Client: The target is a ParB/Sulfiredoxin domain-containing protein from Halobacteria: MSRIDASSDSPISESPPLERRLPVRVPEERVLRDWLAREIERNAGVVDSGTVPTNATALLDALLSAKPGAAAFLWREQPIRWYRLVLDRDRFVALRPVDGPDDLLWRDVSTDGTLFGVAERVHTEGIDPLDAAGIDAEAIRTYRDELAAGTRFDPLIVRTRRGATPWFVADGNHRATAAALHALETGRYDPMPAYVAVTANPVLEPIVDRARGLLQRLAGRSIGRCGRRGP

The starting binder is a nanobody: QVQLQESGGGLVQAGGSLRLSCAGSGRFNGVYLSAWFRQAPGKEREFVSSIESGDGDAVYRDSVKGRFTIARDNAANAVYLQMNSLKPEDTAVYYCAADDSPNNRNYWGQGTQVTVSS

Predicted structure:
């Protein structure tokens, strides 16, 4: 199965988004607090049901306890710029699962390495390939049924290096797959909200740093605020 | 489907060293990430270190960086935490964890006590 080309005539239309399409910069603490609150609501038996912490270190500890694989990048990747945005159809269909070991199950079941490709497999072959691979297919079915009943999902947690494609889902793979399946079944994509973590890109950083230095020399006085610490 | 068992805890004087081990069984080689957490009496559990199963990328809490080293031995189905230059503040029960998020599961050991005397 070939990849969905952004320039092709897709049978899937895109609904108007419920919130503004342009990205909005958001503080990291706001994202972490919202993310943890949703984890507490979603996972009654897995996450300590205590108080959502107000300090950043405690928030991070709680997130790592709930989602160690999904949240580990928060200690590793600094600085991180966070944006709230709505994923248009072309970006959504290109989303990939988190990177991981060579035998990562999401890649093995996907038609083209994307989460949309996982949904295509389910749409044509049912859930048996996911069950055989050890992916929680029941969670995907449950989320798909919720979408069909009109429920809107909380934002996905998405990662990218500045300027890079594709984007990777750090948290919400099952929800994204369910949304893709729902879109395939109905012919309509309802734009998904996301928090996007943008980190330094080692390939681009020398070029960006040189361009910034040039702009600063040409400007002669004021410089744009950028809290960059490097990759 | 994954069972974790910690060992290597004990009593040590400040400045000393301990090596914790976490033996994994079942589908341990299939987990994406292994981690160590700790919990002191009356405090919330806190992250200490993690290591990815594939490329071995390691992450450390700032307060242990330079003193602790995490390592994974896939042949032994084990994860280790080497703890050097121990401080009384390191006193806690240490837990091993494994992340198998495609199955919506995280696995935890029962913990091993580390006590650092002044």
């Amino acid at each position: 199965m070939s990849r969905i080309d952004a320039s092709s005539d897709s049978p899937i239309s895109e609904s108007p988004p419920l919130e503004r399409r342009l990205p909005v910069r958001v503080p990291e603490e706001r994202v972490l607090r919202d993310w943890l609150a949703r984890e507490i609501e979603r996972n009654a038996g897995v996450v300590d049901s205590g108080t959502v912490p107000t300090n950043a270190t405690a928030l991070l500890d709680a997130l790592l306890s709930a989602k160690p694989g999904a949240a580990a990048f928060l200690w590793r990747e600094q600085p991180i710029r966070w944006y709230r945005l709505v994923l248009d159809r072309d970006r959504f269909v290109a989303l990939r699962p988190v990177d991981g070991p060579d035998d990562l199950l999401w890649r093995d079941v996907s038609t083209d390495g994307t989460l949309f490709g996982v949904a295509e497999r389910v749409h044509t072959e049912g859930i048996d390939p996911l069950d055989a691979a050890g992916i929680d297919a029941e969670a995907i079915r449950t989320y798909r049924d919720e979408l069909a009943a009109g429920t809107r999902f909380d934002p996905l947690i998405v990662r990218t290096r500045r300027g890079a494609t594709p984007w990777f889902v750090a948290d919400g793979n099952h929800r994204a797959t369910a949304a893709a399946l729902h879109a395939l079944e109905t012919g309509r994509y309802d734009p998904m909200p996301a928090y996007v973590a943008v980190t330094a890109n080692p390939v681009l950083e020398p070029i960006v740093d040189r361009a910034r230095g040039l702009l600063q020399r040409l400007a002669g006085r004021s410089i744009g605020r950028c809290g960059r610490r490097g990759p | 489907q994954v069972q974790l068992q910690e060992s290597g805890g004990g009593l040590v004087q400040a400045g000393g060293s301990l090596r914790l081990s976490c033996a994994g069984s079942g589908r341990f080689n299939g987990v994406y990430l292994s981690a160590w957490f700790r919990q002191a009496p009356g405090k919330e559990r806190e992250f200490v270190s993690s290591i990815e199963s594939g490329d071995g990328d390691a992450v450390y809490r700032d307060s242990v960086k330079g003193r602790f080293t995490i390592a994974r031995d896939n042949a032994a189905n084990a994860v280790y935490l080497q703890m050097n230059s121990l401080k009384p503040e390191d006193t806690a029960v240490y837990y091993c964890a494994a992340d198998d998020s495609p199955n919506n599961r995280n696995y935890w050991g029962q913990g091993t006590q580390v006590t650092v005397s002044s």

Where do they meet?

Consultant: At a largely helical site. Numbering runs sequentially along each chain, without an antibody scheme. The binder's framework residues F37, F47 and W108 cover a patch formed by target L64, S65, P68 and W75, while binder R61 and E52 form salt bridges with target D61 and R76, respectively. CDR3 reaches from target P68 and G69 to the loop around target D136. All structures and binding changes here come from computational prediction rather than laboratory measurement.

Client: Are S101->R and N106->F together harmful or helpful to the complex?

Consultant: Very harmful, by prediction. In the starting CDR3, S101 grazes target H174, while N106 hydrogen-bonds to the backbone of target A66 and rests against target P68. With both edits, the binder cannot be placed reliably, so there are no new contacts to interpret. Two bulky side chains may crowd the interface, but neither can be blamed alone. The starting design stays.

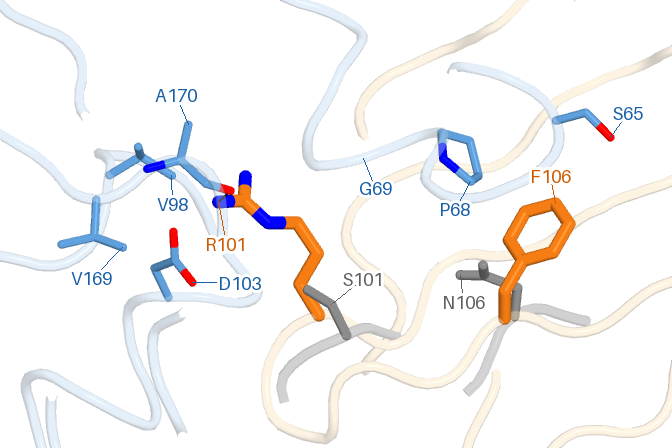
S101->R and N106->F are shown with old side chains in gray, new ones in orange and target residues, including S65, P68, G69 and V98, in blue. Throughout, dashed lines are the polar contacts of just the one model drawn; the discussion ignores those that don't recur across predictions.

Client: What does N106->V do to binding?

Consultant: It strengthens predicted binding. Valine gives up the hydrogen bond to target A66 but still lies against target P68. A compact nonpolar side chain probably suits the proline ring better than a polar amide does. Nearby, binder N103 gains a hydrogen bond to the backbone of target D136, while binder P102 loses contact with target W106. This variant becomes the best design so far.

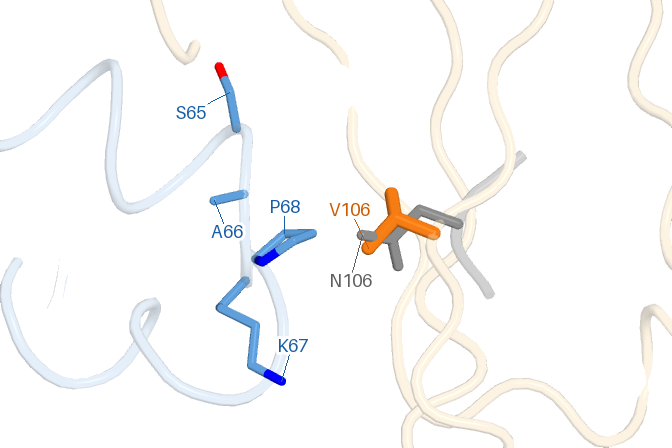
N106->V is shown beside target S65, A66, K67 and P68.

Client: How would you rate L33->V with P102->G?

Consultant: Beneficial, most likely, according to the model. In CDR1, valine touches target P68 and G69 just as leucine does. In CDR3, glycine loses proline's packing against target I135 but keeps the backbone hydrogen bonds to target D136 and H174. Elsewhere, binder F37 gains contact with target P68, although E52's salt bridge and N103's hydrogen bonds disappear. Smaller residues may let the binder settle more comfortably, but the credit cannot be divided. Both edits are carried forward.

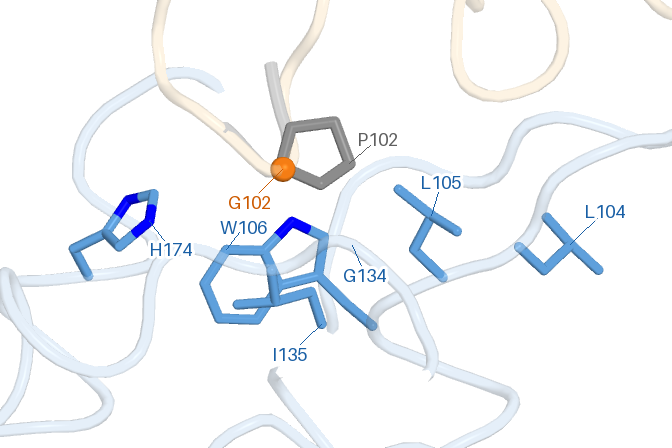
P102->G is shown among target L105, W106, G134, I135 and H174.

Client: Is S53->R with D99->Q harmful or helpful?

Consultant: Neither; the prediction is roughly neutral. In CDR2, arginine leans on target P101, which serine only brushes. In CDR3, glutamine keeps aspartate's hydrogen bond to the backbone of target G69, while its packing shifts from target P68 and G69 to K67 and P68. Binder E52 regains its salt bridge, but binder N104 loses a hydrogen bond to target K67. Gains and losses may cancel, and neither edit is kept.

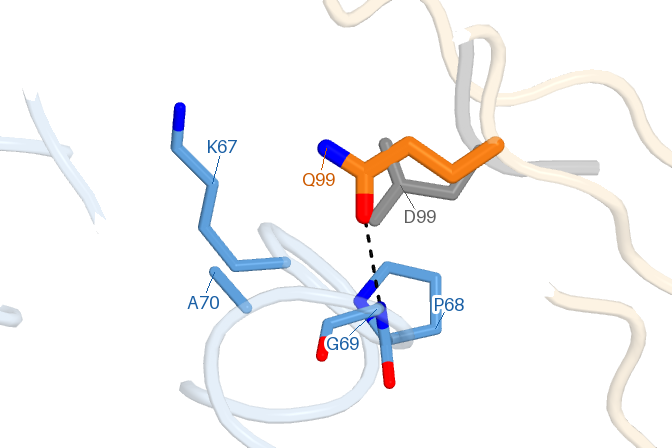
D99->Q is shown with target K67, P68, G69 and A70.

Client: What does S50->T do to binding?

Consultant: It weakens modelled binding. This CDR2 serine has no consistent contact with the target, whereas threonine just reaches target P68 and A72. The added methyl group may be awkward in that space, though such light contacts do not establish a cause. The salt bridge from binder E52 to target R76 returns without rescuing the variant, so serine stays.

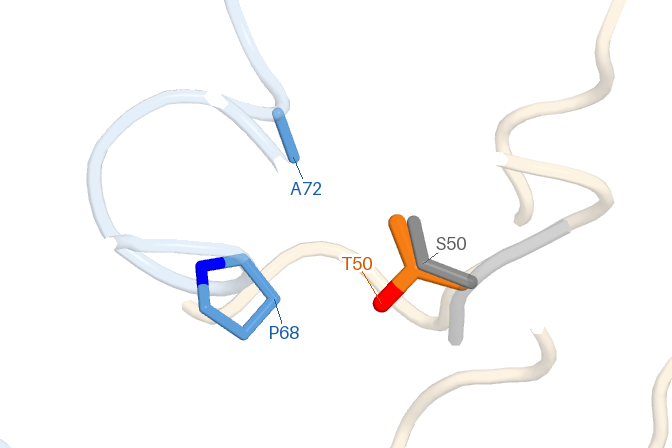
S50->T is shown near target P68 and A72.

Client: Rate N104->D as a change to the binder.

Consultant: Neutral, most likely, as computed. The hydrogen bond from this CDR3 residue to target K67 becomes a salt bridge, but the new negative charge also sits near target D171. Attraction and repulsion plausibly offset each other, which is why a charged partner's neighbours matter too. Asparagine is retained.

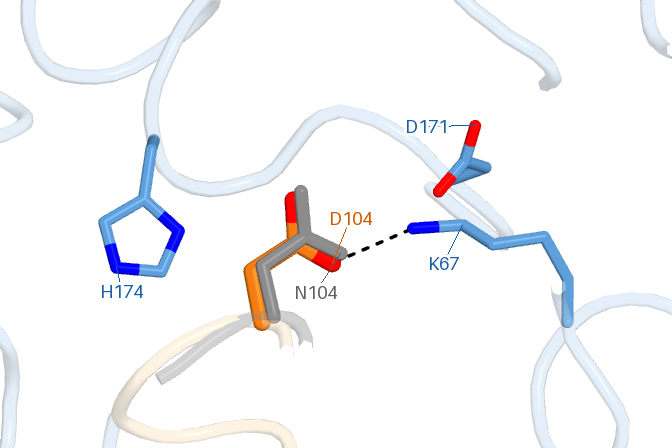
N104->D is shown with target K67, D171 and H174.

Client: Does D57->Y harm or help the complex?

Consultant: Neither, in the prediction. In CDR2, aspartate lies against target R76 and forms a salt bridge with it. Tyrosine gives up that bridge and packs against target R76 and G227. Binder E52 and D55 now pair with the arginine, so neighbouring acids may cover for the missing charge. The edit is not adopted.

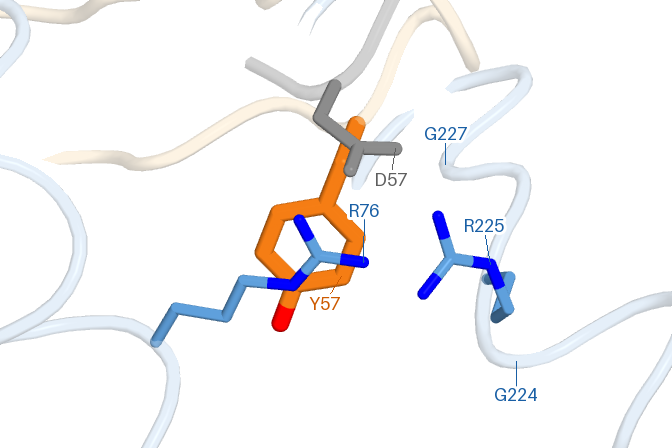
D57->Y is shown beside target R76, G224, R225 and G227.

Client: What happens to binding with V106->H?

Consultant: It is predicted to weaken greatly. Histidine keeps valine's contact with target P68 and restores the hydrogen bond to the backbone of target A66, while binder V33 loses its contact with that proline. Both asparagine and histidine make this bond and both fare worse than valine, suggesting that a small nonpolar shape matters more here. Valine stays.

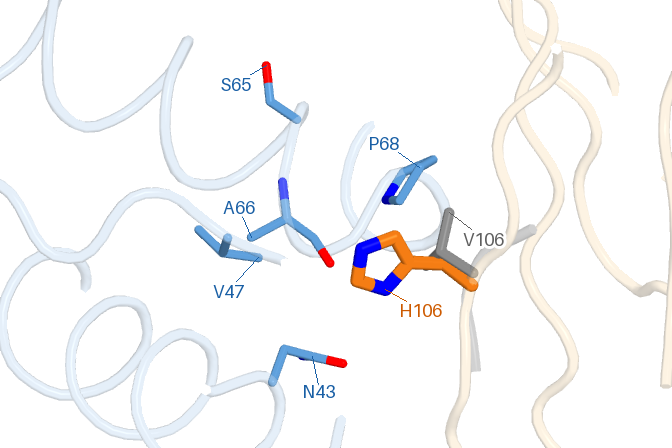
V106->H is shown with target N43, V47, S65, A66 and P68.

Client: How do you rate N103->L?

Consultant: Most likely beneficial, the model suggests. In the best design so far, this CDR3 asparagine only skims target G134, D136 and H174. Leucine packs against target D136, with no other contacts changing. The likely gain is closer packing in place of an amide that has no hydrogen bond to the target. Leucine is carried forward.

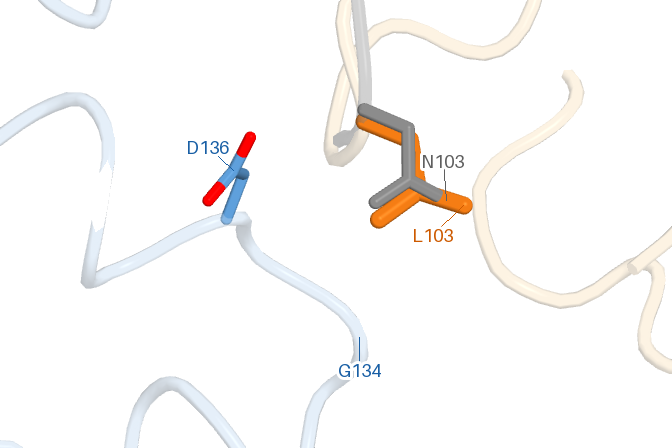
N103->L is shown beside target G134 and D136.

Client: Is G102->R harmful or helpful?

Consultant: Harmful, by a large predicted margin. The backbone hydrogen bonds to target D136 and H174 survive, and arginine adds contact with target G134 and I135. However, binder N29 loses its hydrogen bond to the backbone of target A133. Since both proline and glycine are accommodated here, a long, charged side chain may be too much for this spot despite its extra contacts. Glycine remains.

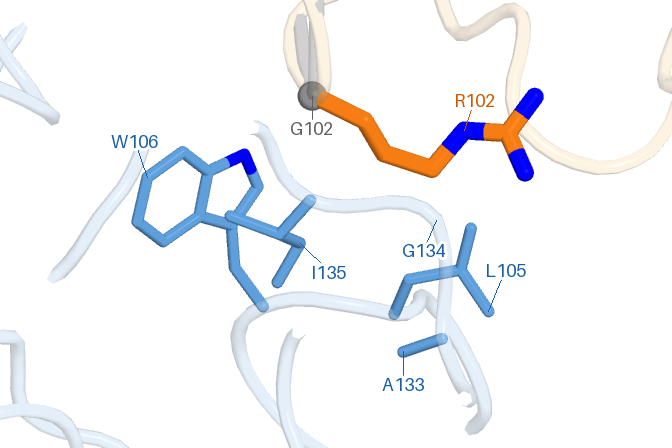
G102->R is shown among target L105, W106, A133, G134 and I135.

Client: What does V31->F do to binding?

Consultant: It weakens computed binding. Neither residue makes lasting contact with the target from this CDR1 position. Yet binder Y32 comes away from target G69, and hydrogen bonds are lost from binder N29 to target A133 and from the backbone of binder S101 to target W106. The larger ring may act indirectly by reshaping the loops. The edit is dropped.

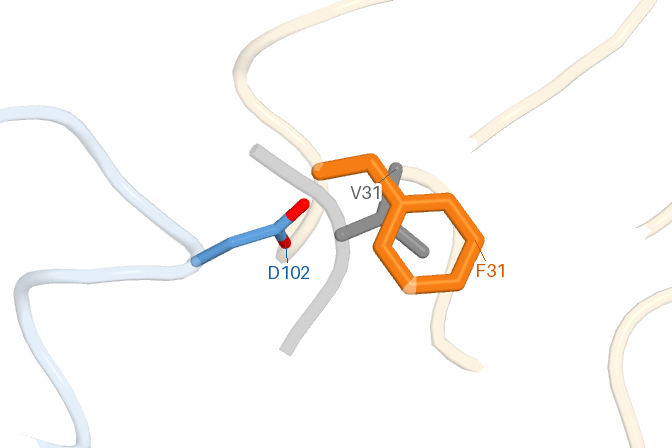
V31->F is shown with target D102.

Client: Rate D57->T together with S101->M.

Consultant: Neutral, most likely, going by the prediction. Threonine touches target R76 without aspartate's salt bridge. Methionine trades serine's hydrogen bonds with target W106 for packing against target G69, A70 and V98. Elsewhere, binder Y32 gains a hydrogen bond and binder N29 loses one. New packing may compensate for lost polar contacts, though the separate effects are unknown. Neither edit is kept.

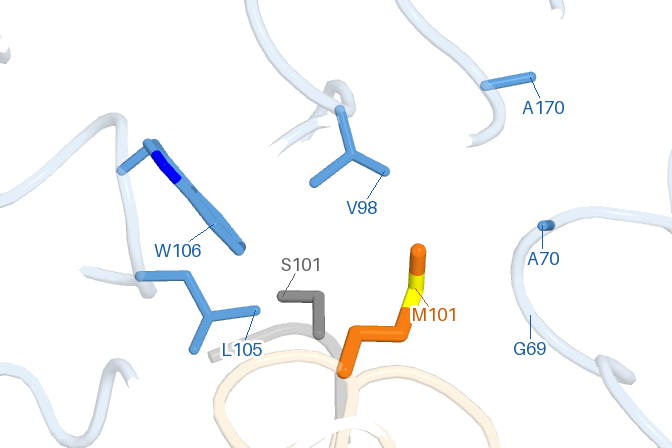
S101->M is shown among target G69, A70, V98 and W106.

Client: Is L103->K harmful or helpful to the complex?

Consultant: Neither; expected binding is about the same. Packing moves from target D136 to target G134, and lysine forms no salt bridge with the aspartate. Its long hydrocarbon stem may stand in for leucine, which would fit a position that rewards packing more than charge. Leucine stays.

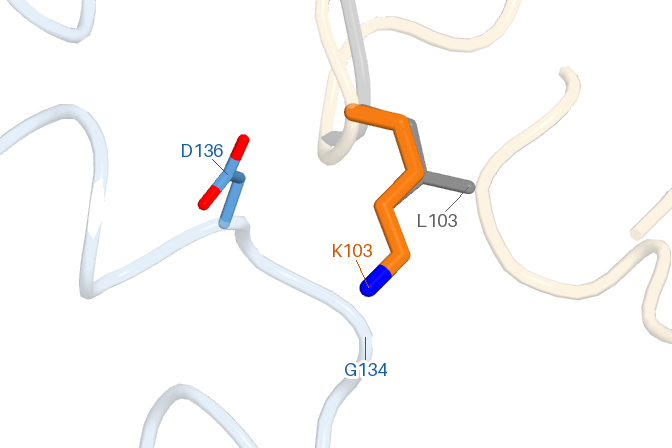
L103->K is shown beside target G134 and D136.

Client: What do Y32->R and A35->N do to binding?

Consultant: They weaken it in the model. Both lie in CDR1. Tyrosine rests on target G69 and V98; arginine keeps the latter contact and hydrogen-bonds to the glycine's backbone. Binder residue 35 only grazes target P68 either way, and binder N29 loses its bond to target A133. Losing the aromatic ring or crowding a polar group into alanine's place could be responsible, but this variant cannot separate them. Both edits are discarded.

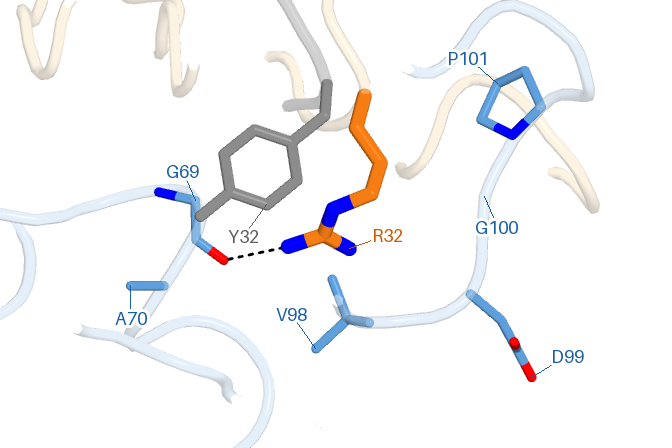
Y32->R is shown with target G69, A70 and V98 through P101.

Client: How would you rate S53->G?

Consultant: Harmful, most likely, as predicted. Serine and glycine both make only glancing contact with target P101, so the local contacts do not explain it. Binder D99 gains contact with target G69, while binder N29 again loses its hydrogen bond. Glycine may loosen CDR2, but that is conjecture. Serine is retained.

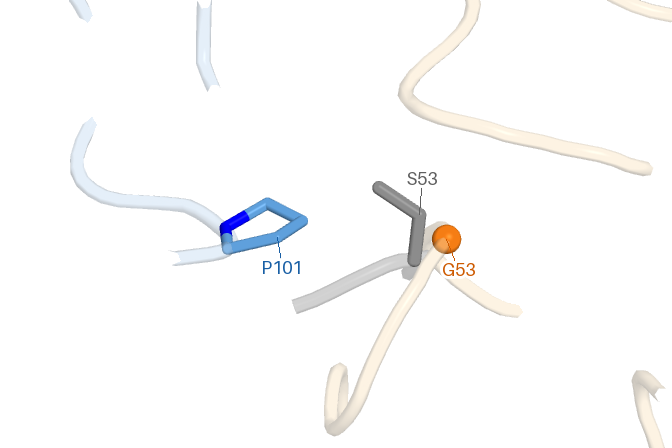
S53->G is shown near target P101.

Client: Which design is best overall?

Consultant: The one carrying L33->V, P102->G, N103->L and N106->V. Its interface is confidently modelled, and its predicted binding is far better than the starting design's: QVQLQESGGGLVQAGGSLRLSCAGSGRFNGVYVSAWFRQAPGKEREFVSSIESGDGDAVYRDSVKGRFTIARDNAANAVYLQMNSLKPEDTAVYYCAADDSGLNRVYWGQGTQVTVSS

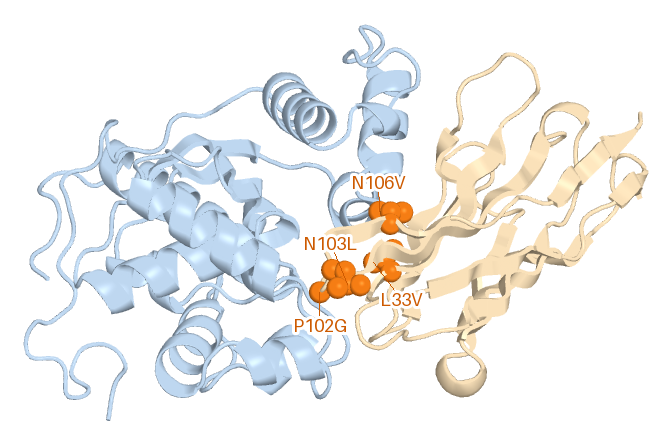
The whole final complex is shown with the target in pale blue, the binder in pale orange and side chains that differ from the start as orange spheres.

Client: So what does this target want from a binder?

Consultant: The predictions favor nonpolar cover around target P68, supplied by binder V33, F37 and V106, with binder F47 and V59 against target W75 and binder R61 paired with target D61. The framework positions and V59 are never edited, so their importance is inferred from contacts alone. In CDR3, the favored pattern is a small nonpolar residue at 106, leucine or lysine at 103, and glycine at 102, whose backbone bonds to target D136 and H174. That glycine's advantage over proline is seen only alongside V33.

Binder positions 57 and 104 appear more tolerant, and an added salt bridge need not improve predicted binding. The predictions argue against histidine at binder position 106, arginine at 102 and the pairing of R101 with F106 most strongly. They also disfavor F31, T50, G53 and R32 with N35. Overall, they favor compact side chains that preserve the existing fit over bulky ones that merely add contacts.